# Reshaping a helical minibinder against an HxlR family regulator

The starting design is a 64-residue minibinder that lays two helices against an HxlR family transcriptional regulator from Nitrosospira. Every structure and outcome here is computed, and no binding has been measured.

Target sequence: MQVIKLHYNSFYRAFSITSMPAKPPTSDPTDSPGTQPTQEEPFLRSVCPVTNALDIFGDKWTLLIIRDLMLGKCRYQDLIASPERIASNILADRLKKMEGVGLVVRRAYQHRPVRYEYFLTEKGKDLGPVLEVIVKWGKRHYPGTMIFPKFERDEP

Starting binder: DFENMSREEKREFKKEMRKEYENYEKNFKEAIKYYKKQGDKEFAEYLESEFEDMKRQFEEFMRQ

The two are predicted to dock like this:
């Protein structure tokens, strides 16, 4: 376990990739999507709110990306460095989908070539309590797991 | 940490780094191809930018 953890973290340290703290979002109306998608939301698949929530985060990656965004990662190269080793095509697809359903917004921080930072919307931040409950359940039933410091506030 | 490794440890670390890089490269190219086919040229170009940055940093590290 230590060797695997060292190897994974050393991979991105060897690249000298460092994540900078995200600068606070500015009130820039061009970065706020004000348009509603019309062709993708004619009906809900079910009246059950759990069913509709699972259509958004019922895969094994979306909540992990939200976890990493809540930990302060905001750039693709930092998100791809997740301990679960998300594939680059999966990360790209999930970020696109999360933006489309209003969980994240992207903001350019460089223009030639263009690069984006990703930030949770208020809708995305509302998944924080969901992650906290999942962490509690996971710690209880899989006691060898590690908890990130941001989610430790719920321990007595 | 890398600087404190033995020569054999450095060689093994670079082997693992190359294997990881090749997986990322494969998956980046698949994603770029997919979004080009979907007509999302802006997102495909963005992903190309992210891949080229990772490639540049990897090549610089491997020259050490």
């Amino acid at each position: 376990m230590q060797v695997i953890k060292l190897h994974y973290n050393s991979f991105y340290r060897a690249f000298s990739i460092t994540s900078m703290p995200a600068k606070p979002p500015t009130s820039d109306p061009t970065d706020s999507p004000g348009t509603q998608p019309t062709q993708e939301e004619p009906f809900l698949r079910s009246v059950c709110p759990v069913t509709n929530a699972l259509d958004i985060f019922g895969d094994k990656w979306t909540l992990l990306i939200i976890r990493d965004l809540m930990l302060g990662k905001c750039r693709y190269q930092d998100l791809i460095a997740s301990p679960e080793r998300i594939a680059s095509n999966i990360l790209a697809d999930r970020l696109k989908k999360m933006e489309g359903v209003g969980l994240v917004v992207r903001r350019a921080y460089q223009h030639r070539p263009v690069r984006y930072e990703y930030f949770l919307t208020e809708k995305g931040k509302d998944l924080g309590p969901v992650l906290e409950v999942i962490v509690k359940w996971g710690k209880r039933h899989y006691p060898g797991t590690m908890i990130f410091p941001k989610f430790e506030r719920d321990e007595p | 940490d890398f600087e404190n490794m033995s020569r054999e440890e450095k060689r093994e670390f670079k082997k693992e780094m190359r294997k990881e890089y090749e997986n990322y490269e494969k998956n980046f190219k698949e994603a770029i191809k997919y979004y080009k086919k979907q007509g999302d040229k802006e997102f495909a170009e963005y992903l190309e930018s992210e891949f080229e940055d990772m490639k540049r940093q990897f090549e610089e590290f491997m020259r050490q």

In helix 1 of the binder, M17 and Y24 lean on target F11, E20 pairs with target R85, and F28 rests against target Y76 and S88. Binder D40, in the connecting loop, forms a salt bridge with target K96. In helix 2, F43 and L47 cover target A92, while Y46 lies along target V114, R115, Y116 and Y118.

Each round alters the running best, which is initially this design. Substitutions always refer to the binder.

## Round 1: Y24F/N27S

Y24 in helix 1 contacts target F11 and I80 and hydrogen bonds to target S88 through the backbone, while N27 only grazes target A87, S88 and N89. According to the prediction, Y24F/N27S leaves the binder about as good at holding the target. The variant cannot be placed reliably, so its contacts offer no explanation. Neither substitution is kept.

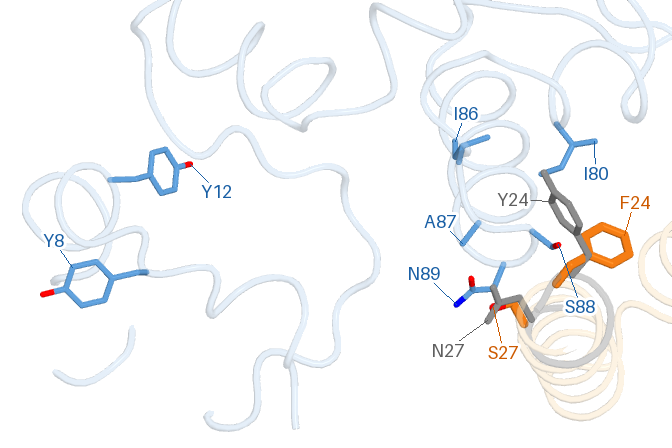
Y24F/N27S near target I80, A87, S88 and N89, with old side chains in gray, new ones in orange and target residues in blue. Here and below, any dashes link polar atoms that lie close in one sampled model; the text follows the consensus of the predictions, so the two can differ.

## Round 2: Y24I

The tyrosine lying against target F11 and I80 now gives way to a shorter, branched hydrocarbon. Relative to the running best, Y24I is predicted to give a poorer binder and is dropped. Its pose is uncertain, but isoleucine may lose the ring's reach without offering a polar group in return.

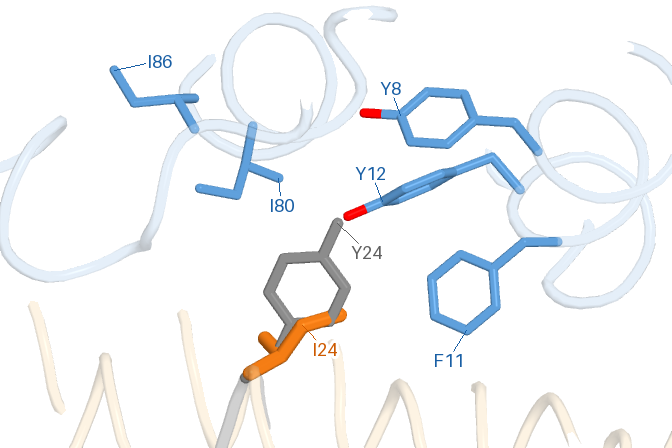
Y24I laid onto the earlier pose, beside target F11 and I80.

## Round 3: F43D

F43 in helix 2 sits against target A92, K96 and R106. Binding-wise, the F43D variant is predicted to be impaired, and phenylalanine stays. No dependable pose emerges. Although two of those neighbors are positive, covering alanine and the hydrocarbon stems of lysine and arginine probably matters more than matching their charge.

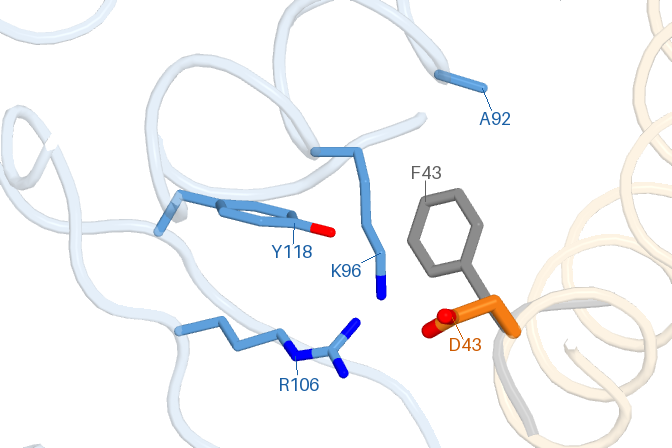
F43D laid onto the earlier pose, among target A92, K96 and R106.

## Round 4: Y35F

Y35 in helix 1 brushes target A92, D93 and K96, and phenylalanine removes only its hydroxyl. The prediction has Y35F holding the target about as well as before. The pose is unresolved, but the hydroxyl seems to contribute little at this stage. The running best stands.

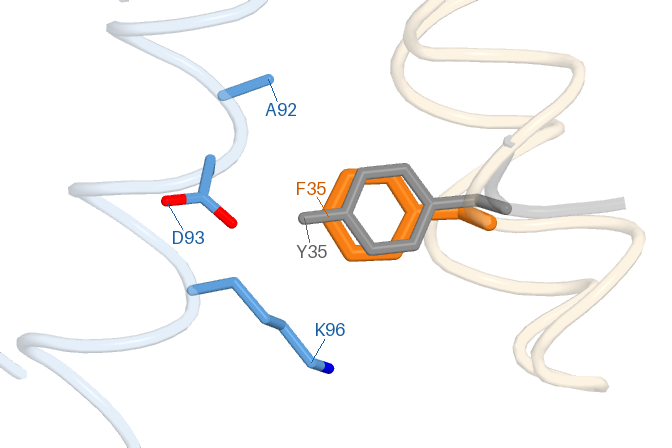
Y35F beside target A92, D93 and K96.

## Round 5: Y24Q

Here a flexible amide replaces the ring that touches target F11 and I80. Relative to the running best, Y24Q makes a better predicted binder and is adopted.

The pose shifts. Q24 gives up target F11, keeps I80, and hydrogen bonds to S88 and the backbone of I86 and S88, while binder N27 settles against target A87. Backbone groups outside regular secondary structure often lack partners, and glutamine, both a donor and an acceptor, plausibly supplies them.

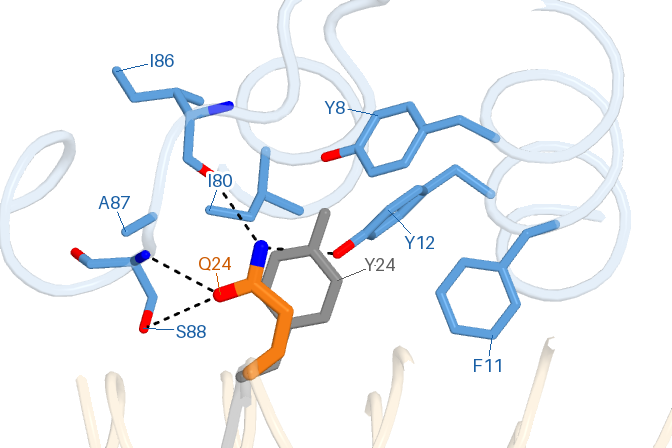
Y24Q with target F11, I80, I86, A87 and S88.

## Round 6: F43L/S49K

In helix 2, F43 covers target A92, K96 and R106, and S49 touches target P113 and hydrogen bonds with R115 and the V114 backbone. Binding-wise, F43L/S49K is predicted to be severely impaired and is discarded. With no trustworthy pose, the causes cannot be separated. Leucine may cover too little, or lysine may crowd the site and repel target R115.

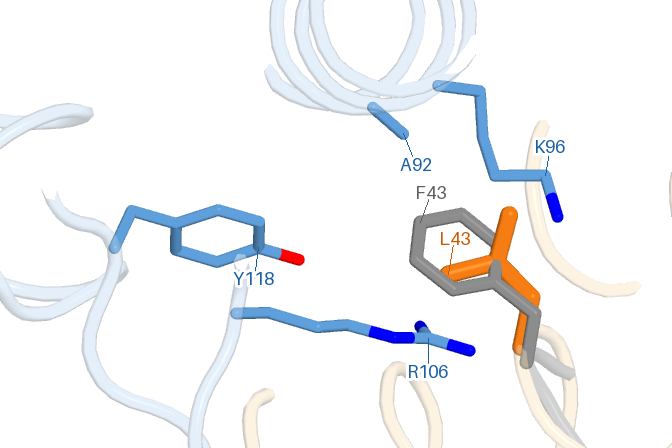
F43L laid onto the earlier pose, near target A92, K96 and R106.

## Round 7: L47R

L47 in helix 2 nestles against target Y76 and A92. According to the prediction, L47R makes the binder far worse at holding the target, so leucine remains. The variant's placement is uncertain, but a long, charged side chain would likely be costly to bury on this nonpolar patch.

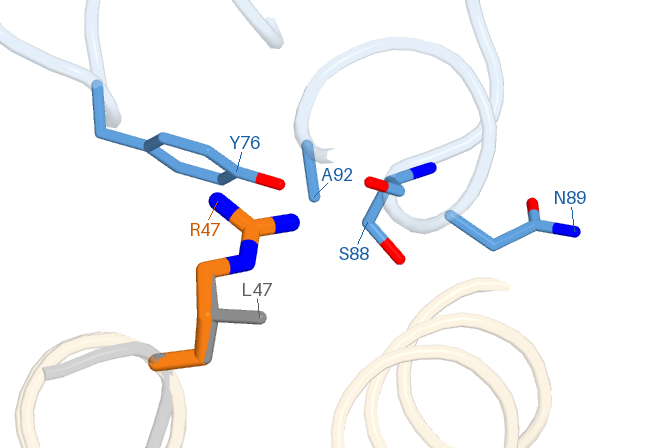
L47R laid onto the earlier pose, near target Y76 and A92.

## Round 8: F13W/D40N

F13 in helix 1 touches target S10, and loop residue D40 pairs with target K96. Relative to the running best, F13W/D40N yields a much poorer predicted binder and is set aside. The model finds no convincing pose. Asparagine cannot preserve the salt bridge, but the bulkier tryptophan could also be responsible.

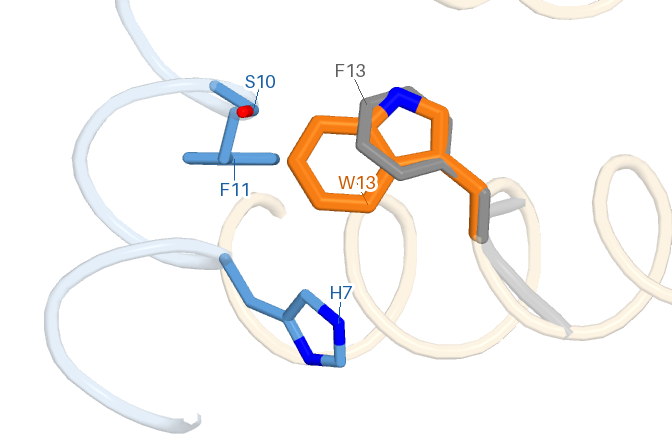
F13W laid onto the earlier pose, near target H7, S10 and F11.

## Round 9: E50D

E50 in helix 2 lies against target Y76 and hydrogen bonds with Q77. Aspartate keeps the charge but is one methylene shorter. Binding-wise, the E50D variant is predicted to be greatly impaired and is not kept. Its pose is unreliable, yet the result suggests that reach matters here. Aspartate's lower preference for helices may add to the cost.

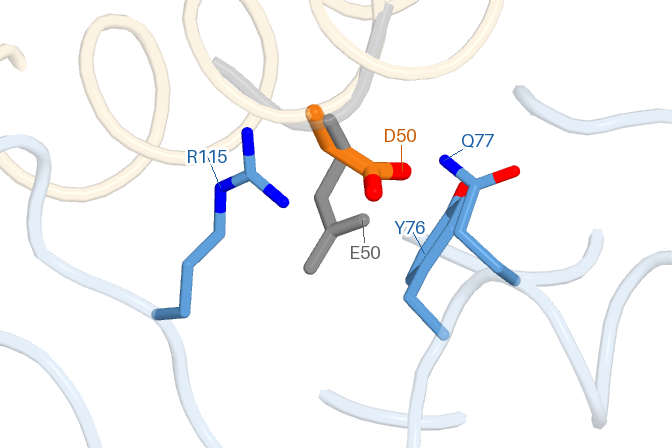
E50D laid onto the earlier pose, with target Y76, Q77 and R115.

## Round 10: E3Q/N27G

E3, in the binder's opening loop, has no lasting contact with the target. N27 meets target A87 and N89 and has a backbone hydrogen bond with S88. According to the prediction, E3Q/N27G makes the binder far better at holding the target, and both substitutions are carried forward.

Q3 remains uninvolved and G27 only skims target S88 and N89, but binder Q24 gains contact with A87 and a further backbone hydrogen bond with S88. Removing a side chain may let helix 1 seat more snugly, although neither substitution is tested alone.

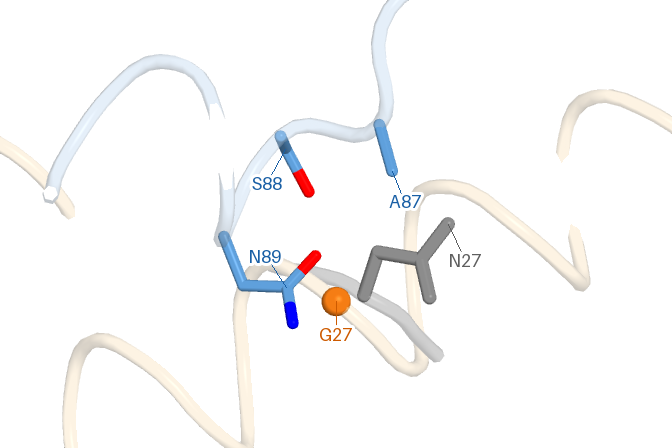
N27G facing target A87, S88 and N89.

## Round 11: N23F/S49A

N23 in helix 1 does not consistently reach the target, while S49 touches target P113 and hydrogen bonds with R115. Relative to the running best, N23F/S49A gives a better predicted binder and takes its place.

F23 now lies against target R85 and A87. A49 keeps target P113 but loses the hydrogen bonds, and binder E50 gains a salt bridge with R115. The new ring contact, the new charge pair or both could explain the gain.

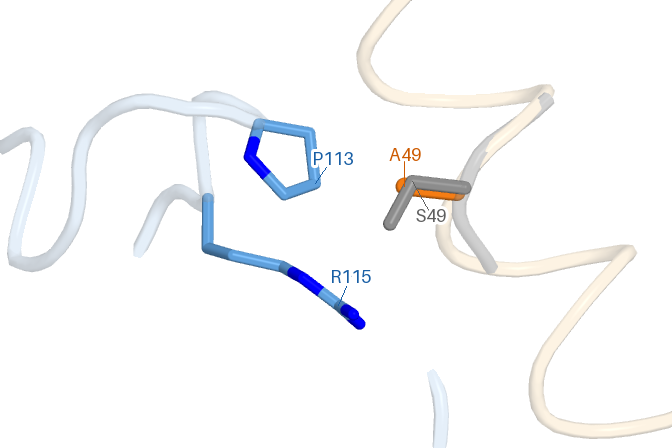
S49A beside target P113 and R115, with the old binder laid onto the new pose.

## Round 12: F13Q/E20N

In helix 1, F13 now touches target H7, and E20 hydrogen bonds to target Y12 and pairs with R85. Binding-wise, F13Q/E20N is predicted to be essentially unchanged, and the running best is retained. The pose moves and neither new residue holds a contact, suggesting that these interactions are dispensable or that the shift makes up for them.

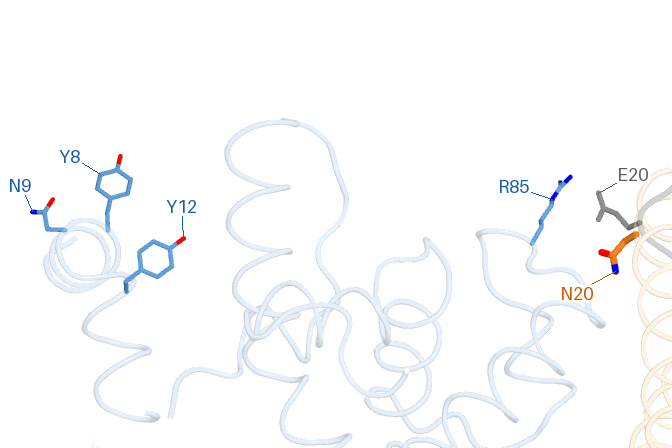
E20N near target Y12 and R85.

## Round 13: Y34K

Y34, late in helix 1, makes no persistent contact with the target. According to the prediction, Y34K improves the binder's hold, and it joins the running best. K34 forms a salt bridge with target D93, and neighboring binder Y35 gains a hydrogen bond to the same aspartate. A long, positive side chain appears to turn an idle position into a partner for this acid.

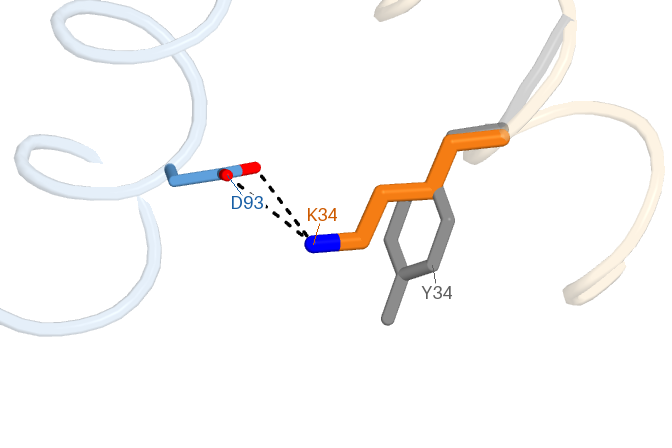
Y34K beside target D93.

## Round 14: D40N/E50R

D40 pairs with target K96, while E50 contacts target Y76, hydrogen bonds with Q77 and pairs with R115. Relative to the running best, D40N/E50R is predicted to be a far poorer binder and is rejected. No reliable pose is available. The substitutions remove both acids and would put a positive charge beside target R115, but their separate costs are unknown.

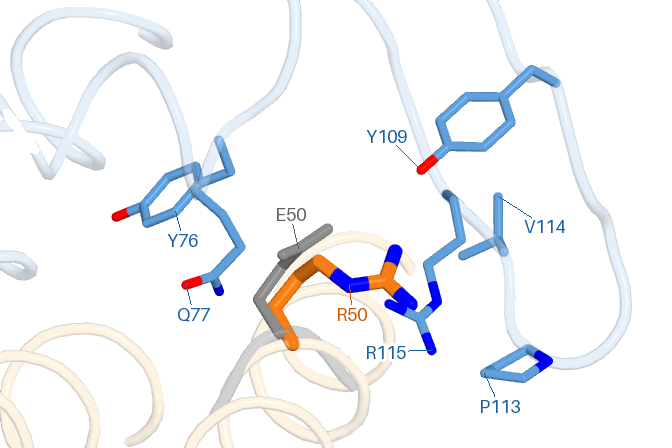
E50R laid onto the earlier pose, near target Y76, Q77 and R115.

## Round 15: Q24A/E45K

Q24 touches target I80 and hydrogen bonds with I86 and S88, whereas E45 in helix 2 merely grazes target P113 and V114. Binding-wise, Q24A/E45K is predicted to be impaired and is left behind.

A24 retains only backbone hydrogen bonding with target S88, and K45 finds no partner. Target R115 loses contact with binder A49 and gains it with D53. The missing amide is a likely cause, though the charge reversal may contribute.

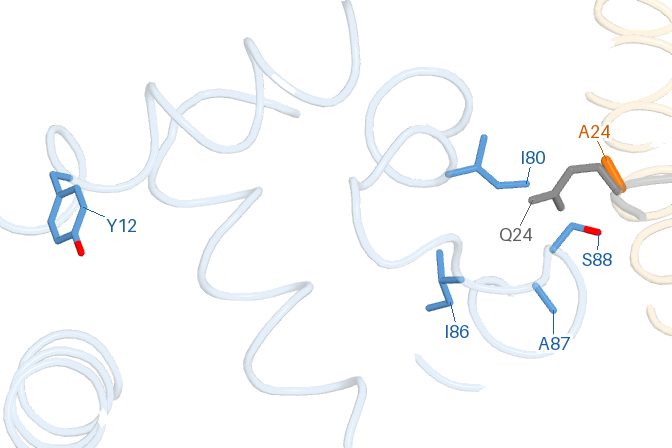
Q24A with target I80, I86 and S88.

## Round 16: Q24W

A large indole replaces the amide that sits by target I80 and bonds to I86 and S88. The prediction finds Q24W worse at holding the target, so glutamine stays. W24 contacts target F15 and I80 and keeps backbone hydrogen bonding with S88, and binder F23 reaches target I86. The added nonpolar contact apparently fails to repay the loss of glutamine's side-chain hydrogen bonds.

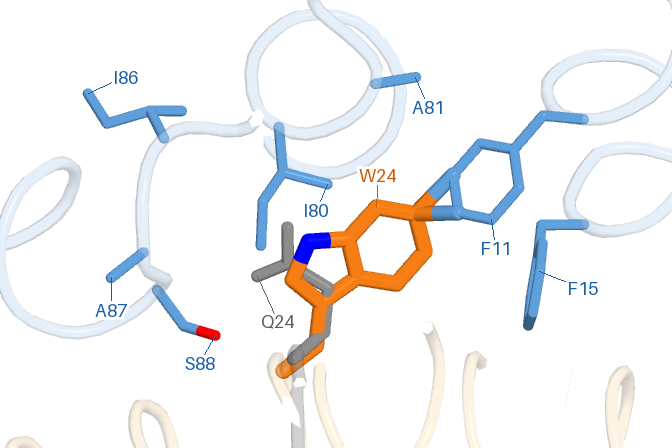
Q24W among target F15, I80, I86 and S88.

## Round 17: F13Y

In the running best, F13 has no regular contact with the target. F13Y gives a roughly equivalent predicted binder and is not adopted. Y13 is equally detached, so its hydroxyl probably has nothing to engage.

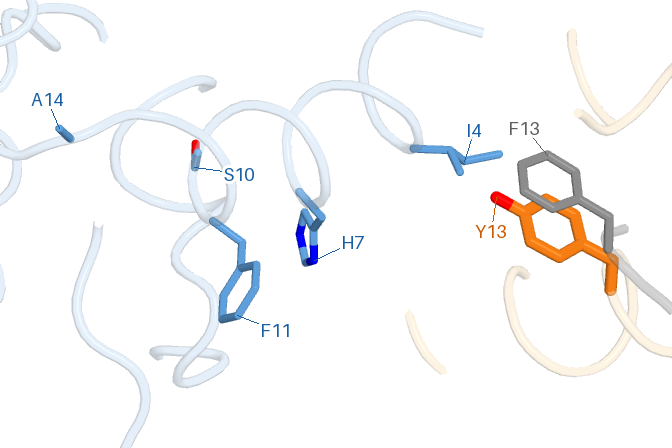
F13Y with target H7, S10 and F11.

## Round 18: F43N

F43 currently rests on target A92 and K96. Binding-wise, the F43N variant is predicted to be impaired and is passed over.

N43 hydrogen bonds to target R106 but abandons A92 and K96. Elsewhere, binder F23 gains contact with target R85, Y35 bonds to the target A92 backbone, and A49 loses target R115. As with aspartate, a small polar group seems a poor substitute for the ring's broad surface.

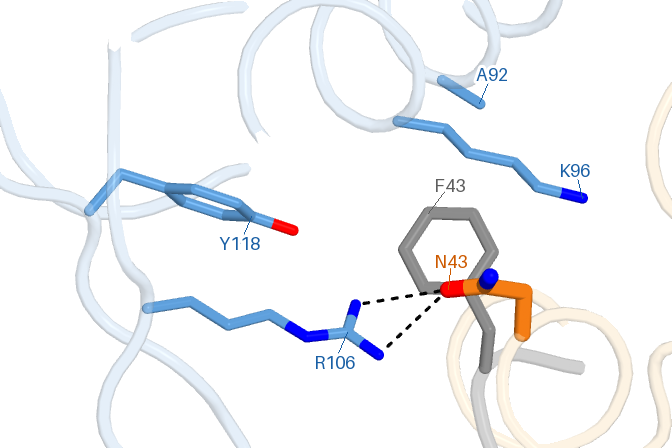
F43N near target A92, K96 and R106.

## Round 19: F58Y

F58, late in helix 2, no longer keeps steady contact with the target. According to the prediction, F58Y makes the binder no better or worse at holding it, and phenylalanine is kept. Y58 touches target F15 and binder Y21 meets target F11, but these contacts appear to add little.

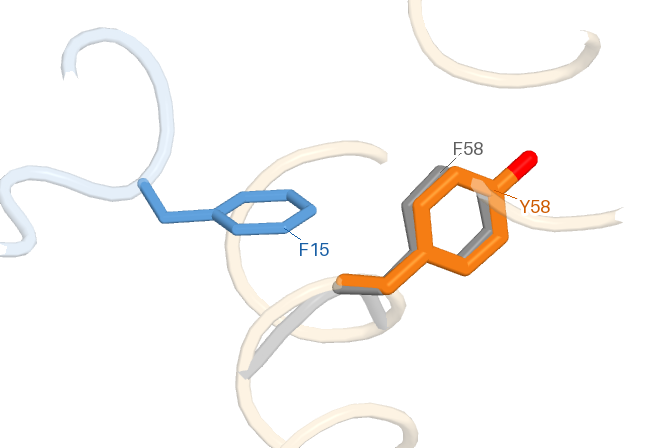
F58Y beside target F15.

## The resulting design

The overall best carries E3Q/N23F/Q24/G27 in place of the original E3, N23, Y24 and N27, together with Y34K and S49A. It is predicted to bind far better than the start, with a confidently modelled interface.

Final binder: DFQNMSREEKREFKKEMRKEYEFQEKGFKEAIKKYKKQGDKEFAEYLEAEFEDMKRQFEEFMRQ

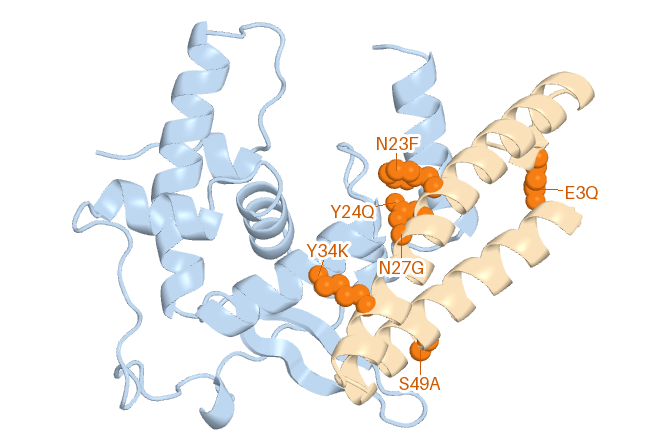
The final complex, with the target in pale blue, the binder in pale orange and side chains that differ from the start as orange spheres.

## What this target wants from a binder

The predictions favor a nonpolar center, with binder F28, F43, Y46 and L47 covering the surface around target Y76 and A92. Position 43 prefers phenylalanine to small polar residues, and position 47 prefers leucine to arginine. F28 and Y46 are never varied, so their importance is inferred from contacts alone.

Along the target's 85–89 segment, the predictions favor glutamine at binder position 24, where it can hydrogen bond to the backbone. Glycine at 27 and phenylalanine at 23 suit the same region, as does alanine at 49 beside target P113, though each arrives as half of a pair.

Around the center, the favored design matches charges: binder K34 with target D93, binder D40 with target K96, and binder E50 and D53 with target R115. Glutamate's length appears important at 50, whereas the case for D40 rests only on double substitutions. Binder E20 and the contacts with the target's N-terminal region seem to matter less.

The predictions argue against purely nonpolar or bulky replacements for Q24, small polar groups at 43, a positive charge at 47 and a shortened acid at 50. More tentatively, they also disfavor positive side chains facing target R115.